# Variants of a minibinder against ribosomal protein bS6

The target was small ribosomal subunit protein bS6 from *Halalkalibacterium halodurans*.

Target sequence: MRKYEIMYIIAPNLEEAANKEIIERFNGVLTNQGAEIEKVEEMGKRRLAYEINKFREGYYVLLNVKADADAIAEFNRLIKINDNVIRVLITKDEE

Starting binder sequence: GFVKKFKEIEKVLKKKGIGVDFMKYVKEDMSEEELEALPEKDGFRERMKKKMEEFKKKIEKSDDKKELLLLMMDAIMEVIVGMKIHKKEYGNQ

Structure prediction before any mutation:
Amino acid sequence: MRKYEIMYIIAPNLEEAANKEIIERFNGVLTNQGAEIEKVEEMGKRRLAYEINKFREGYYVLLNVKADADAIAEFNRLIKINDNVIRVLITKDEE
Amino acid sequence: GFVKKFKEIEKVLKKKGIGVDFMKYVKEDMSEEELEALPEKDGFRERMKKKMEEFKKKIEKSDDKKELLLLMMDAIMEVIVGMKIHKKEYGNQ
């Protein structure tokens, strides 16, 4: 298993309960694949670098996880098709 | 070209112990051929190369992983969205 960082942006117009449901859903995708979530940081609403679909803000979430590549691939596949996630960035620690 | 600039940024991040494939995220919205074929108007290519160089300099100066992730997210959004708007406005000329 390797350490990964995941940052994703949720659309800003959702209610807090909907944000929480999205976050819990994608945490569950990782843990169901055997990943260990080391940290979940809800960074909150932040200004976007560029306006997307009239939104100038997004709700940023940061994950620190230990996972194998299969868990990361499944997470990536599912989060990219979620209509409420604007962007995803996944990095890995290099040795 | 634009691809070369993305690879330069990837090299800087790798030296900091961070593995990322920026071209993967760019290709979700535009192919390499589309990216290199964007119409030049009003100095667009030079402005975008300048923006990517500015991101690279900010990345070189930081050792804070959270800040680096924020910078990378900003770079992806600004470059990709800016290129898409440019293509939409000038791509049929």

Nothing was measured experimentally; all structures and outcomes described here are computed predictions.

## 1. Glu28→Gln + Lys65→Phe

Glu28→Gln + Lys65→Phe was predicted to weaken binding greatly relative to the starting binder, which remained the template (the best design so far, on which each variant was built). Binder Glu28 had formed a salt bridge with target Lys80, and binder Lys65 with target Glu5 and Asp93. Gln28 only grazed the lysine, while Phe65 still touched Glu5 but offered no complementary charge. The lost ion pairs probably mattered, although the two effects could not be separated.

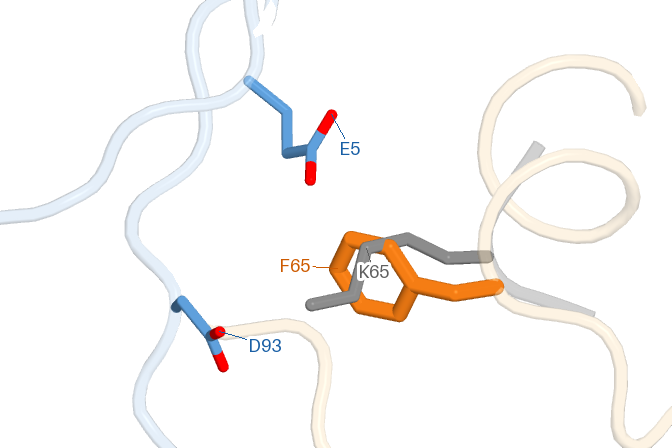
Lys65→Phe, with the old side chain in gray, the new one in orange, and target Glu5 and Asp93 in blue. Throughout, dashed lines are the polar contacts of just the one model drawn; the text counts only contacts that most of the models share.

## 2. Ile85→Tyr

The predicted affinity of the Ile85→Tyr variant, set against the template, came out about even. In binder helix 5, Ile85 had rested against target Tyr50. The new tyrosine instead contacted target Glu51 and hydrogen-bonded to its backbone, apparently exchanging one loop contact for another of similar value. The template was unchanged.

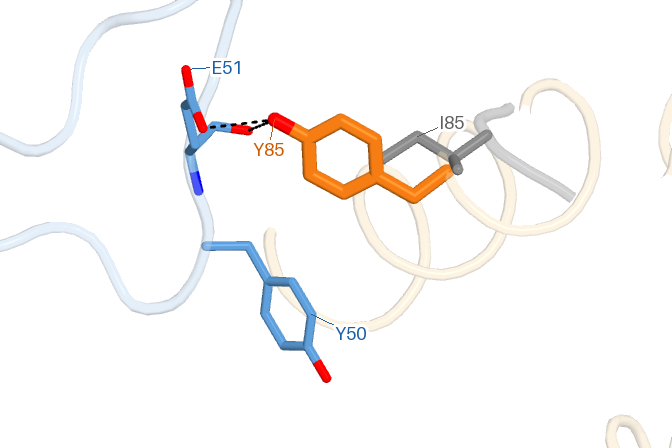
Ile85→Tyr beside target Tyr50 and Glu51.

## 3. Val20→Asn + Leu70→Pro

The Val20→Asn + Leu70→Pro variant was expected to bind far more weakly than the template and was dropped. Binder Val20, in a loop, had touched target Thr91, and Leu70, in helix 5, had nestled among target Met7, Met43, Arg46 and Tyr60. The variant could not be placed reliably on the target. Proline may have distorted the helix, but the polar asparagine could also have contributed.

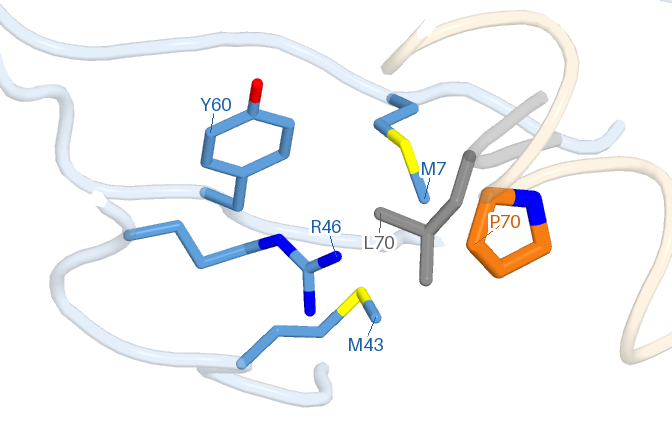
Leu70→Pro with target Met7, Met43, Arg46 and Tyr60.

## 4. Gly19→Tyr

With Gly19→Tyr introduced, predicted binding stayed about the same, and the template was retained. This binder loop residue kept its main-chain hydrogen bond to the backbone of target Lys92, and the ring added contacts with target Lys92 and Glu94. Binder Met72 and Met77 meanwhile lost touch with target Leu89 and Arg87, respectively, which may have offset any gain.

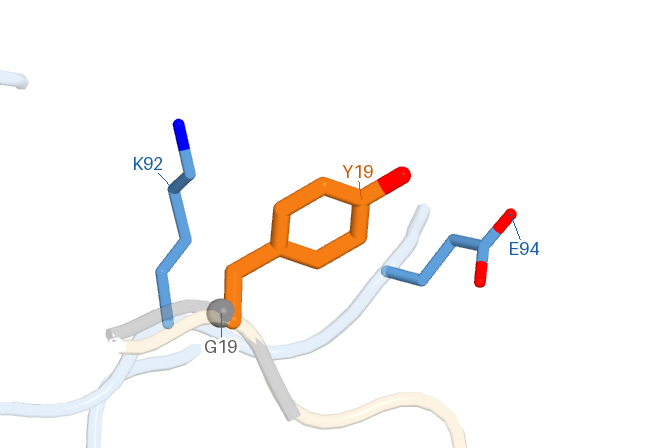
Gly19→Tyr alongside target Lys92 and Glu94.

## 5. Met73→Ala

In the prediction, the Met73→Ala variant looked like a worse binder than the template, and it was not kept. Met73 had reached from helix 5 to Met7, Ile9 and Leu89 on the target's strands, whereas alanine made only glancing contacts. New interactions between binder Arg47 and Lys51 and the target loop spanning Ala49 to Ile52 apparently did not compensate for leaving this hydrophobic patch underfilled.

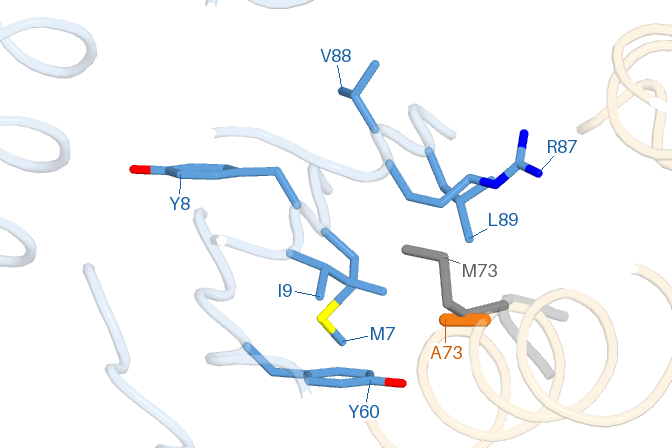
Met73→Ala among target residues including Met7, Ile9, Tyr60 and Leu89.

## 6. Gly82→Pro

Gly82→Pro was predicted to strengthen binding, and this design became the template. Neither residue at this helix 5 position made a persistent contact with the target. Elsewhere, binder Lys14 and Met77 gained contacts with target Glu94 and Ala49, and binder Lys24 no longer lay near the like-charged target Lys80, but binder Asp29 lost its salt bridge to target Arg87. These mixed changes did not clearly explain the gain, particularly as proline usually disfavors helices.

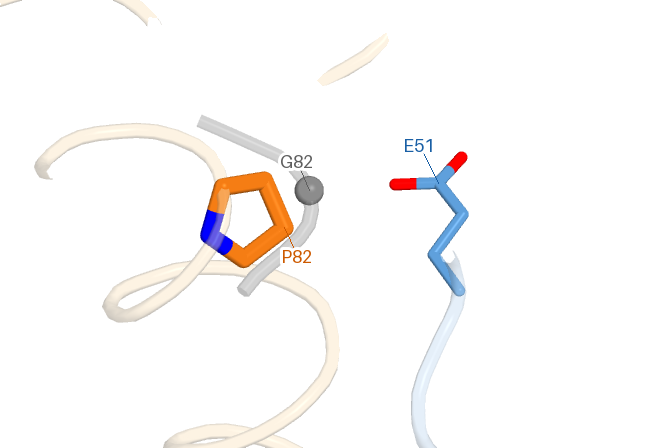
Gly82→Pro shown with target Glu51.

## 7. Met73→Gly + Met77→Ile

The computed affinity of the Met73→Gly + Met77→Ile variant came out far behind that of the template, which was retained. Between them, the two helix 5 methionines had covered target Met7, Ile9, Leu48, Ala49, Arg87 and Leu89. No dependable bound arrangement emerged for the variant. Removing the side chain at 73 was plausibly harmful, given design 5, but the share due to Ile77 remained unknown.

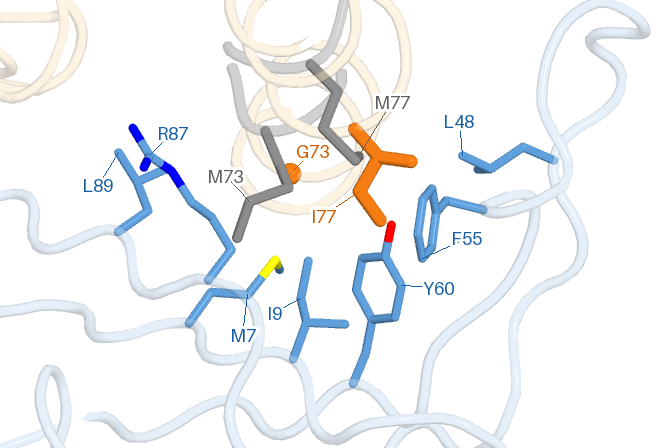
Met73→Gly + Met77→Ile with target residues including Met7, Ile9, Leu48, Arg87 and Leu89.

## 8. Leu70→Trp

Compared with the template, the Leu70→Trp variant was expected to bind more weakly, and it was set aside. Tryptophan met the same target residues as leucine: Met7, Met43, Arg46 and Tyr60. Further along the helix, however, binder Asp74 and Met77 both lost contact with target Ala49, suggesting that the bulky indole changed how the helix sat.

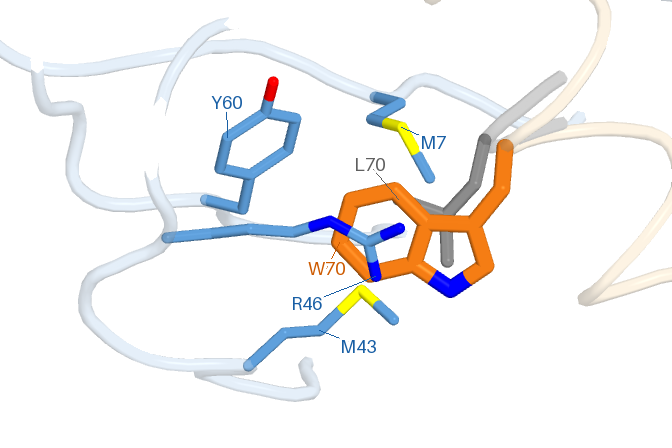
Leu70→Trp amid target Met7, Met43, Arg46 and Tyr60.

## 9. Met73→Phe

When Met73→Phe was introduced, modelled binding weakened greatly, so the template stood. The ring kept the methionine's partners and added target Tyr60 and Val88, but binder Asp74 and Met77 parted from target Ala49, and binder Lys14 from target Glu94. Together with the alanine result, this suggested that the site needed filling by a flexible chain and accommodated a rigid ring poorly.

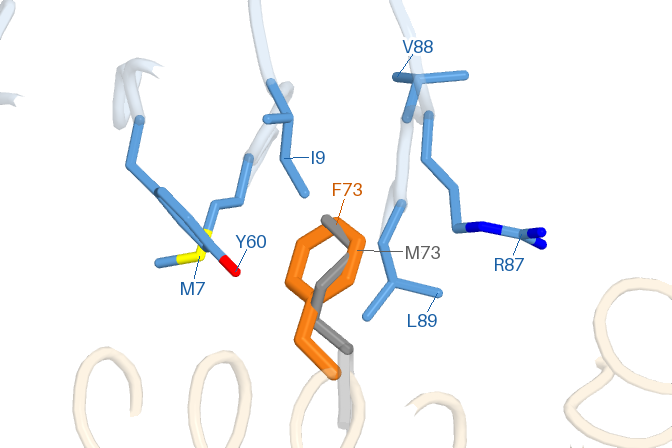
Met73→Phe with target Met7, Ile9, Tyr60, Arg87, Val88 and Leu89.

## 10. Ile9→Leu

As modelled, the Ile9→Leu variant looked like neither a better nor a worse binder than the template, and it was not adopted. This position in binder helix 1 had no lasting target contact before or after the mutation. The result was consistent with a conservative hydrophobic exchange outside the interface.

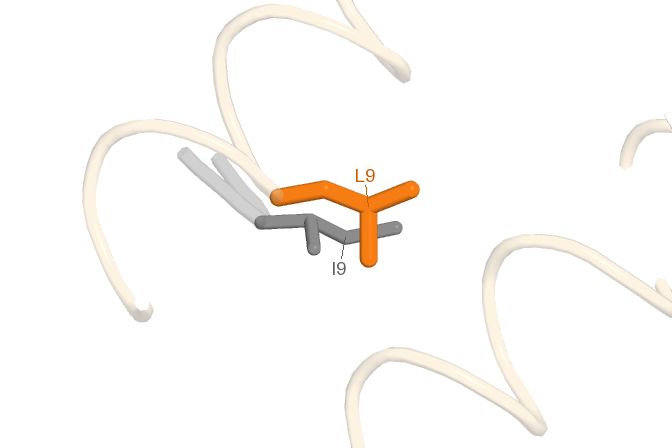
Ile9→Leu in the binder, with no target residue near enough to be drawn.

## 11. Ile18→Lys

Ile18→Lys was predicted to cause a large loss of binding and was discarded. In the binder loop, isoleucine had leaned on target Thr91; lysine instead formed a salt bridge with target Glu5. Binder Lys65 lost both its packing against that glutamate and its salt bridge to target Asp93. The added charge may therefore have competed with an existing one while sacrificing a nonpolar contact.

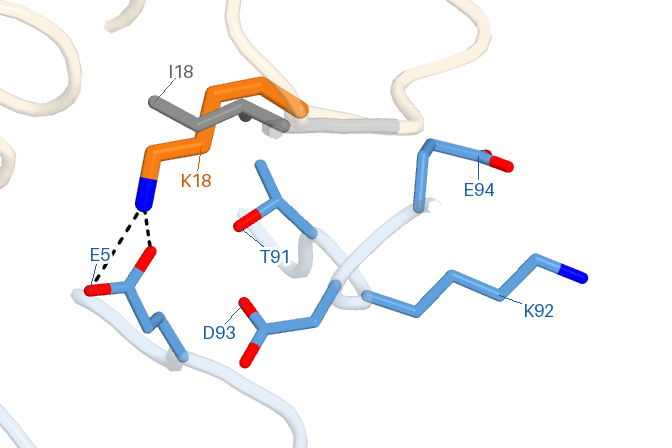
Ile18→Lys near target Glu5, Thr91, Lys92, Asp93 and Glu94.

## 12. Met77→Phe

The predicted affinity of the Met77→Phe variant came out level with that of the template, which stayed in place. Phenylalanine preserved the contacts with target Ile9, Leu48 and Ala49 and extended to target Tyr50, Ile86 and Arg87. Neighboring binder Met73 traded target Leu89 for Tyr60. Position 77 thus seemed to have room for a ring, although the broader contact brought no net benefit.

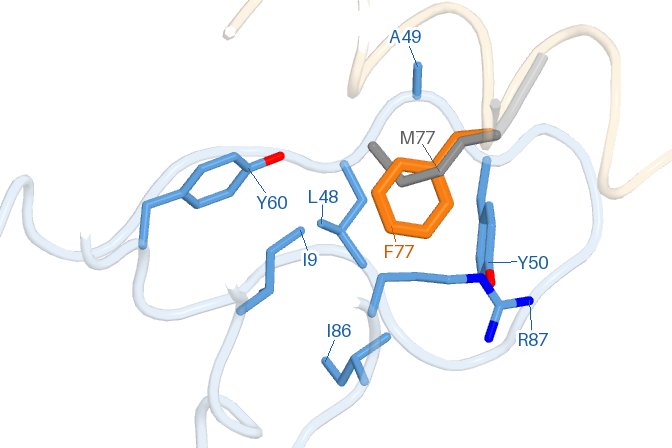
Met77→Phe among target residues including Ile9, Leu48, Ala49, Tyr50 and Arg87.

## 13. Phe55→Tyr + Ile85→Glu

The Phe55→Tyr + Ile85→Glu variant was expected to bind more tightly than the template, and both mutations were carried forward. Binder Ile85 had no stable target contact in that template, whereas Glu85 lay against target Tyr50 and hydrogen-bonded to it. Binder Val81 also gained contact with target Ile52. Tyr55, in binder helix 4, only brushed target Ala49, where phenylalanine had made no regular contact. The hydrogen bond was a plausible source of the gain, but neither mutation was tested alone.

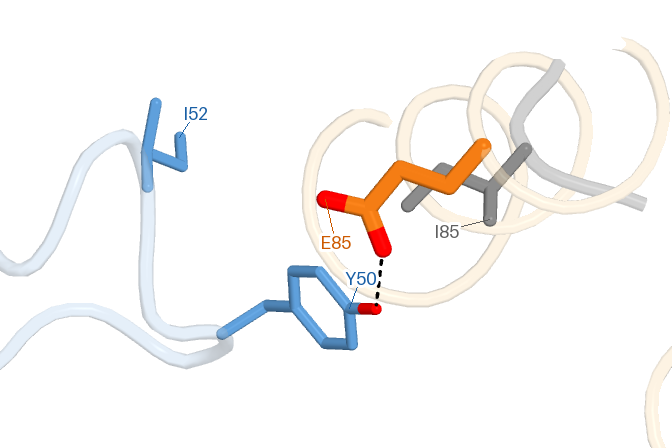
Ile85→Glu beside target Tyr50 and Ile52.

## 14. Met72→Ile

With Met72→Ile introduced, predicted binding improved, giving a new template. The helix 5 methionine had contacted target Thr91, while isoleucine settled against target Leu89 on the same strand. A compact, branched hydrocarbon may have matched the leucine well, with less flexibility to lose on binding.

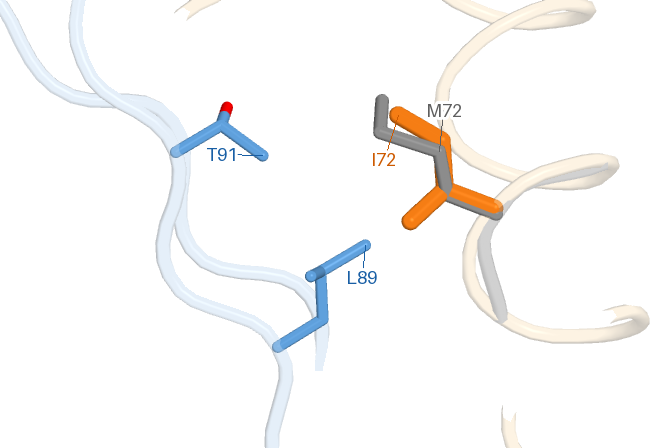
Met72→Ile next to target Leu89 and Thr91.

## 15. Pro82→Leu + Glu85→Trp

The Pro82→Leu + Glu85→Trp variant looked, in the model, like a worse binder than the template and was not kept. By this stage binder Pro82 and Glu85 both touched target Tyr50, and neither replacement held a target contact. Binder Glu78 took up a hydrogen bond to Tyr50, but binder Met77 lost target Leu48. A poorer fit to this target loop was a likely cause, though not one attributable to either mutation individually.

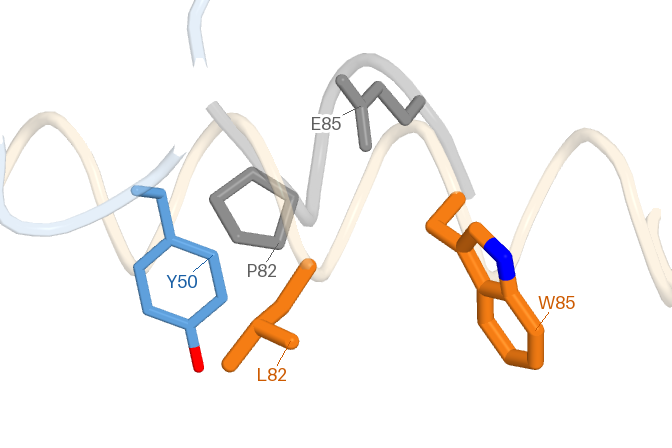
Pro82→Leu + Glu85→Trp with target Tyr50.

## 16. Tyr25→Met

Tyr25→Met was predicted to weaken binding severely, and the template was retained. From binder helix 2, tyrosine had both contacted target Leu89 and hydrogen-bonded to the backbone of target Ile90. Methionine preserved only the nonpolar contact, and the backbone bond between binder Gly17 and target Glu94 also disappeared. The tyrosine hydroxyl probably helped to align the binder along this strand.

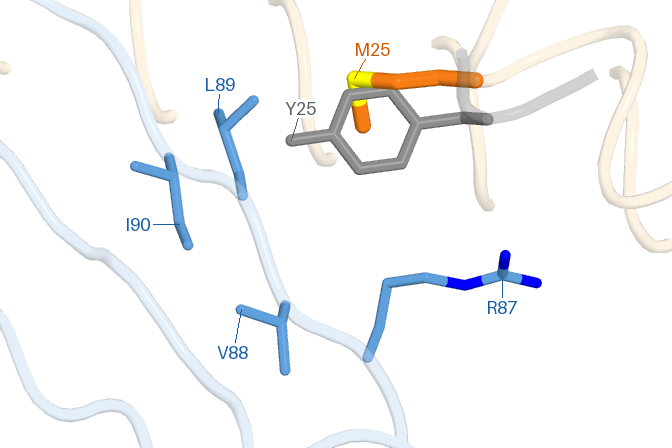
Tyr25→Met alongside target Arg87, Val88, Leu89 and Ile90.

## 17. Ile18→Ser + Leu70→Glu

Set against the template, the computed affinity of the Ile18→Ser + Leu70→Glu variant came out far behind, and the design was dropped. Serine scarcely reached target Thr91, the isoleucine's partner. Glutamate kept the leucine's contact with target Met43 and formed a salt bridge with target Arg46, but gave up target Met7 and Tyr60. The binder loop also lost its backbone bonds to target Lys92 and Glu94. Reduced hydrophobic contact at either position could have been responsible.

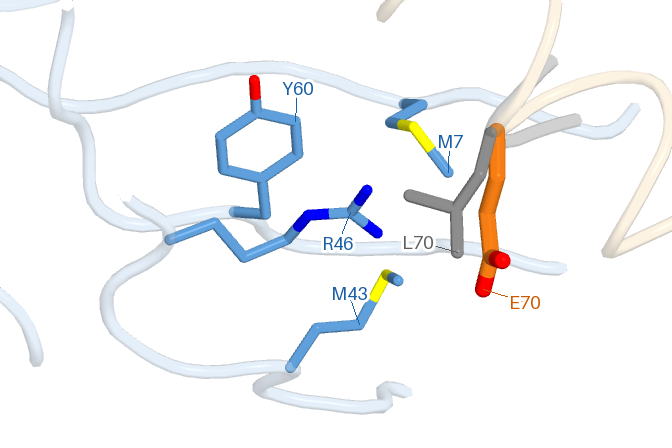
Leu70→Glu with target Met7, Met43, Arg46 and Tyr60.

## 18. Glu78→Phe

The Glu78→Phe variant was expected to bind more weakly than the template and was not adopted. In helix 5, phenylalanine kept the glutamate's contact with target Ala49 and added target Tyr50, while binder Lys66 lost contact with target Leu62. These small shifts offered no clear explanation for the decline.

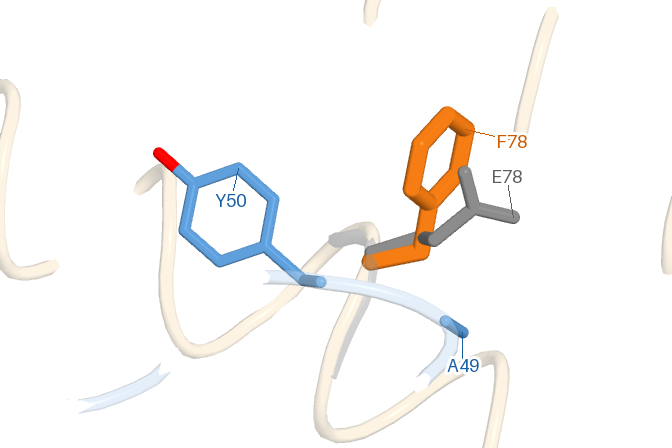
Glu78→Phe beside target Ala49 and Tyr50.

## 19. Ser31→Asp + Met77→Asn

When Ser31→Asp + Met77→Asn was introduced, predicted binding weakened, and the template was unchanged. Binder loop position 31 had no sustained target contact in either form. Asn77 still touched target Ile52 and hydrogen-bonded to target Arg87, but lacked the methionine's contacts with target Ile9 and Leu48. Uncovering these nonpolar residues seemed the likelier cause, although an effect of Asp31 was not excluded.

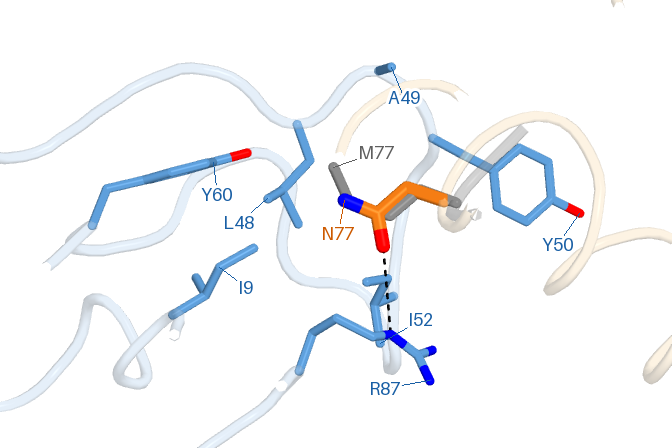
Met77→Asn among target residues including Ile9, Leu48, Ile52 and Arg87.

## Best design and target preferences

Design 14 was the best overall, with predicted binding far better than that of the starting binder. It carried Phe55→Tyr + Met72→Ile + Gly82→Pro + Ile85→Glu.

Final binder sequence: GFVKKFKEIEKVLKKKGIGVDFMKYVKEDMSEEELEALPEKDGFRERMKKKMEEYKKKIEKSDDKKELLLLIMDAIMEVIVPMKEHKKEYGNQ

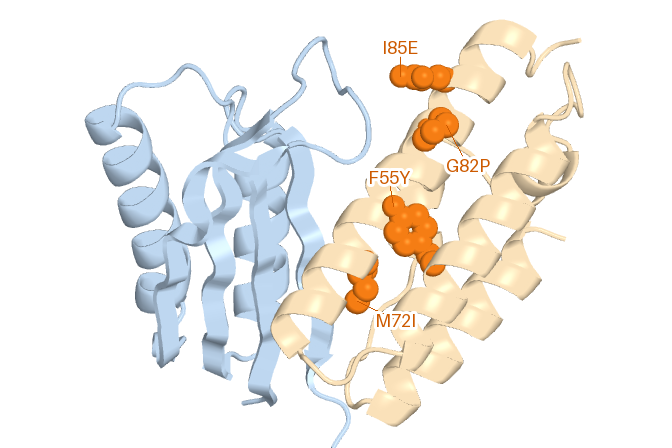
The final complex, with the target in pale blue, the binder in pale orange, and side chains that differ from the start as orange spheres.

The predictions favored a binder helix that laid medium-sized hydrophobic side chains across the target's strands: Leu70 against target Met7, Met43 and Tyr60, Ile72 against target Leu89, and Met73 against target Met7, Ile9 and Leu89. Binder position 77, facing target Ile9 and Leu48, accepted methionine or phenylalanine.

Around this core, the favored designs kept binder Lys65 paired with target Glu5 and Asp93, binder Glu28 paired with target Lys80, and binder Tyr25 bonded to the backbone of target Ile90. The binder loop supplied nonpolar Ile18 against target Thr91, flanked by backbone hydrogen bonds. At target Tyr50, the preferred binder combination was Pro82 with a hydrogen-bonding Glu85.

The predictions disfavored tryptophan at binder position 70, phenylalanine at 73 or 78, a shortened side chain at 73, lysine at 18 and methionine at 25. Proline or glutamate at 70 and asparagine at 77 also appeared in poorer designs, though only alongside other mutations. Extra contacts or new salt bridges generally brought no predicted benefit when they displaced the existing hydrophobic fit.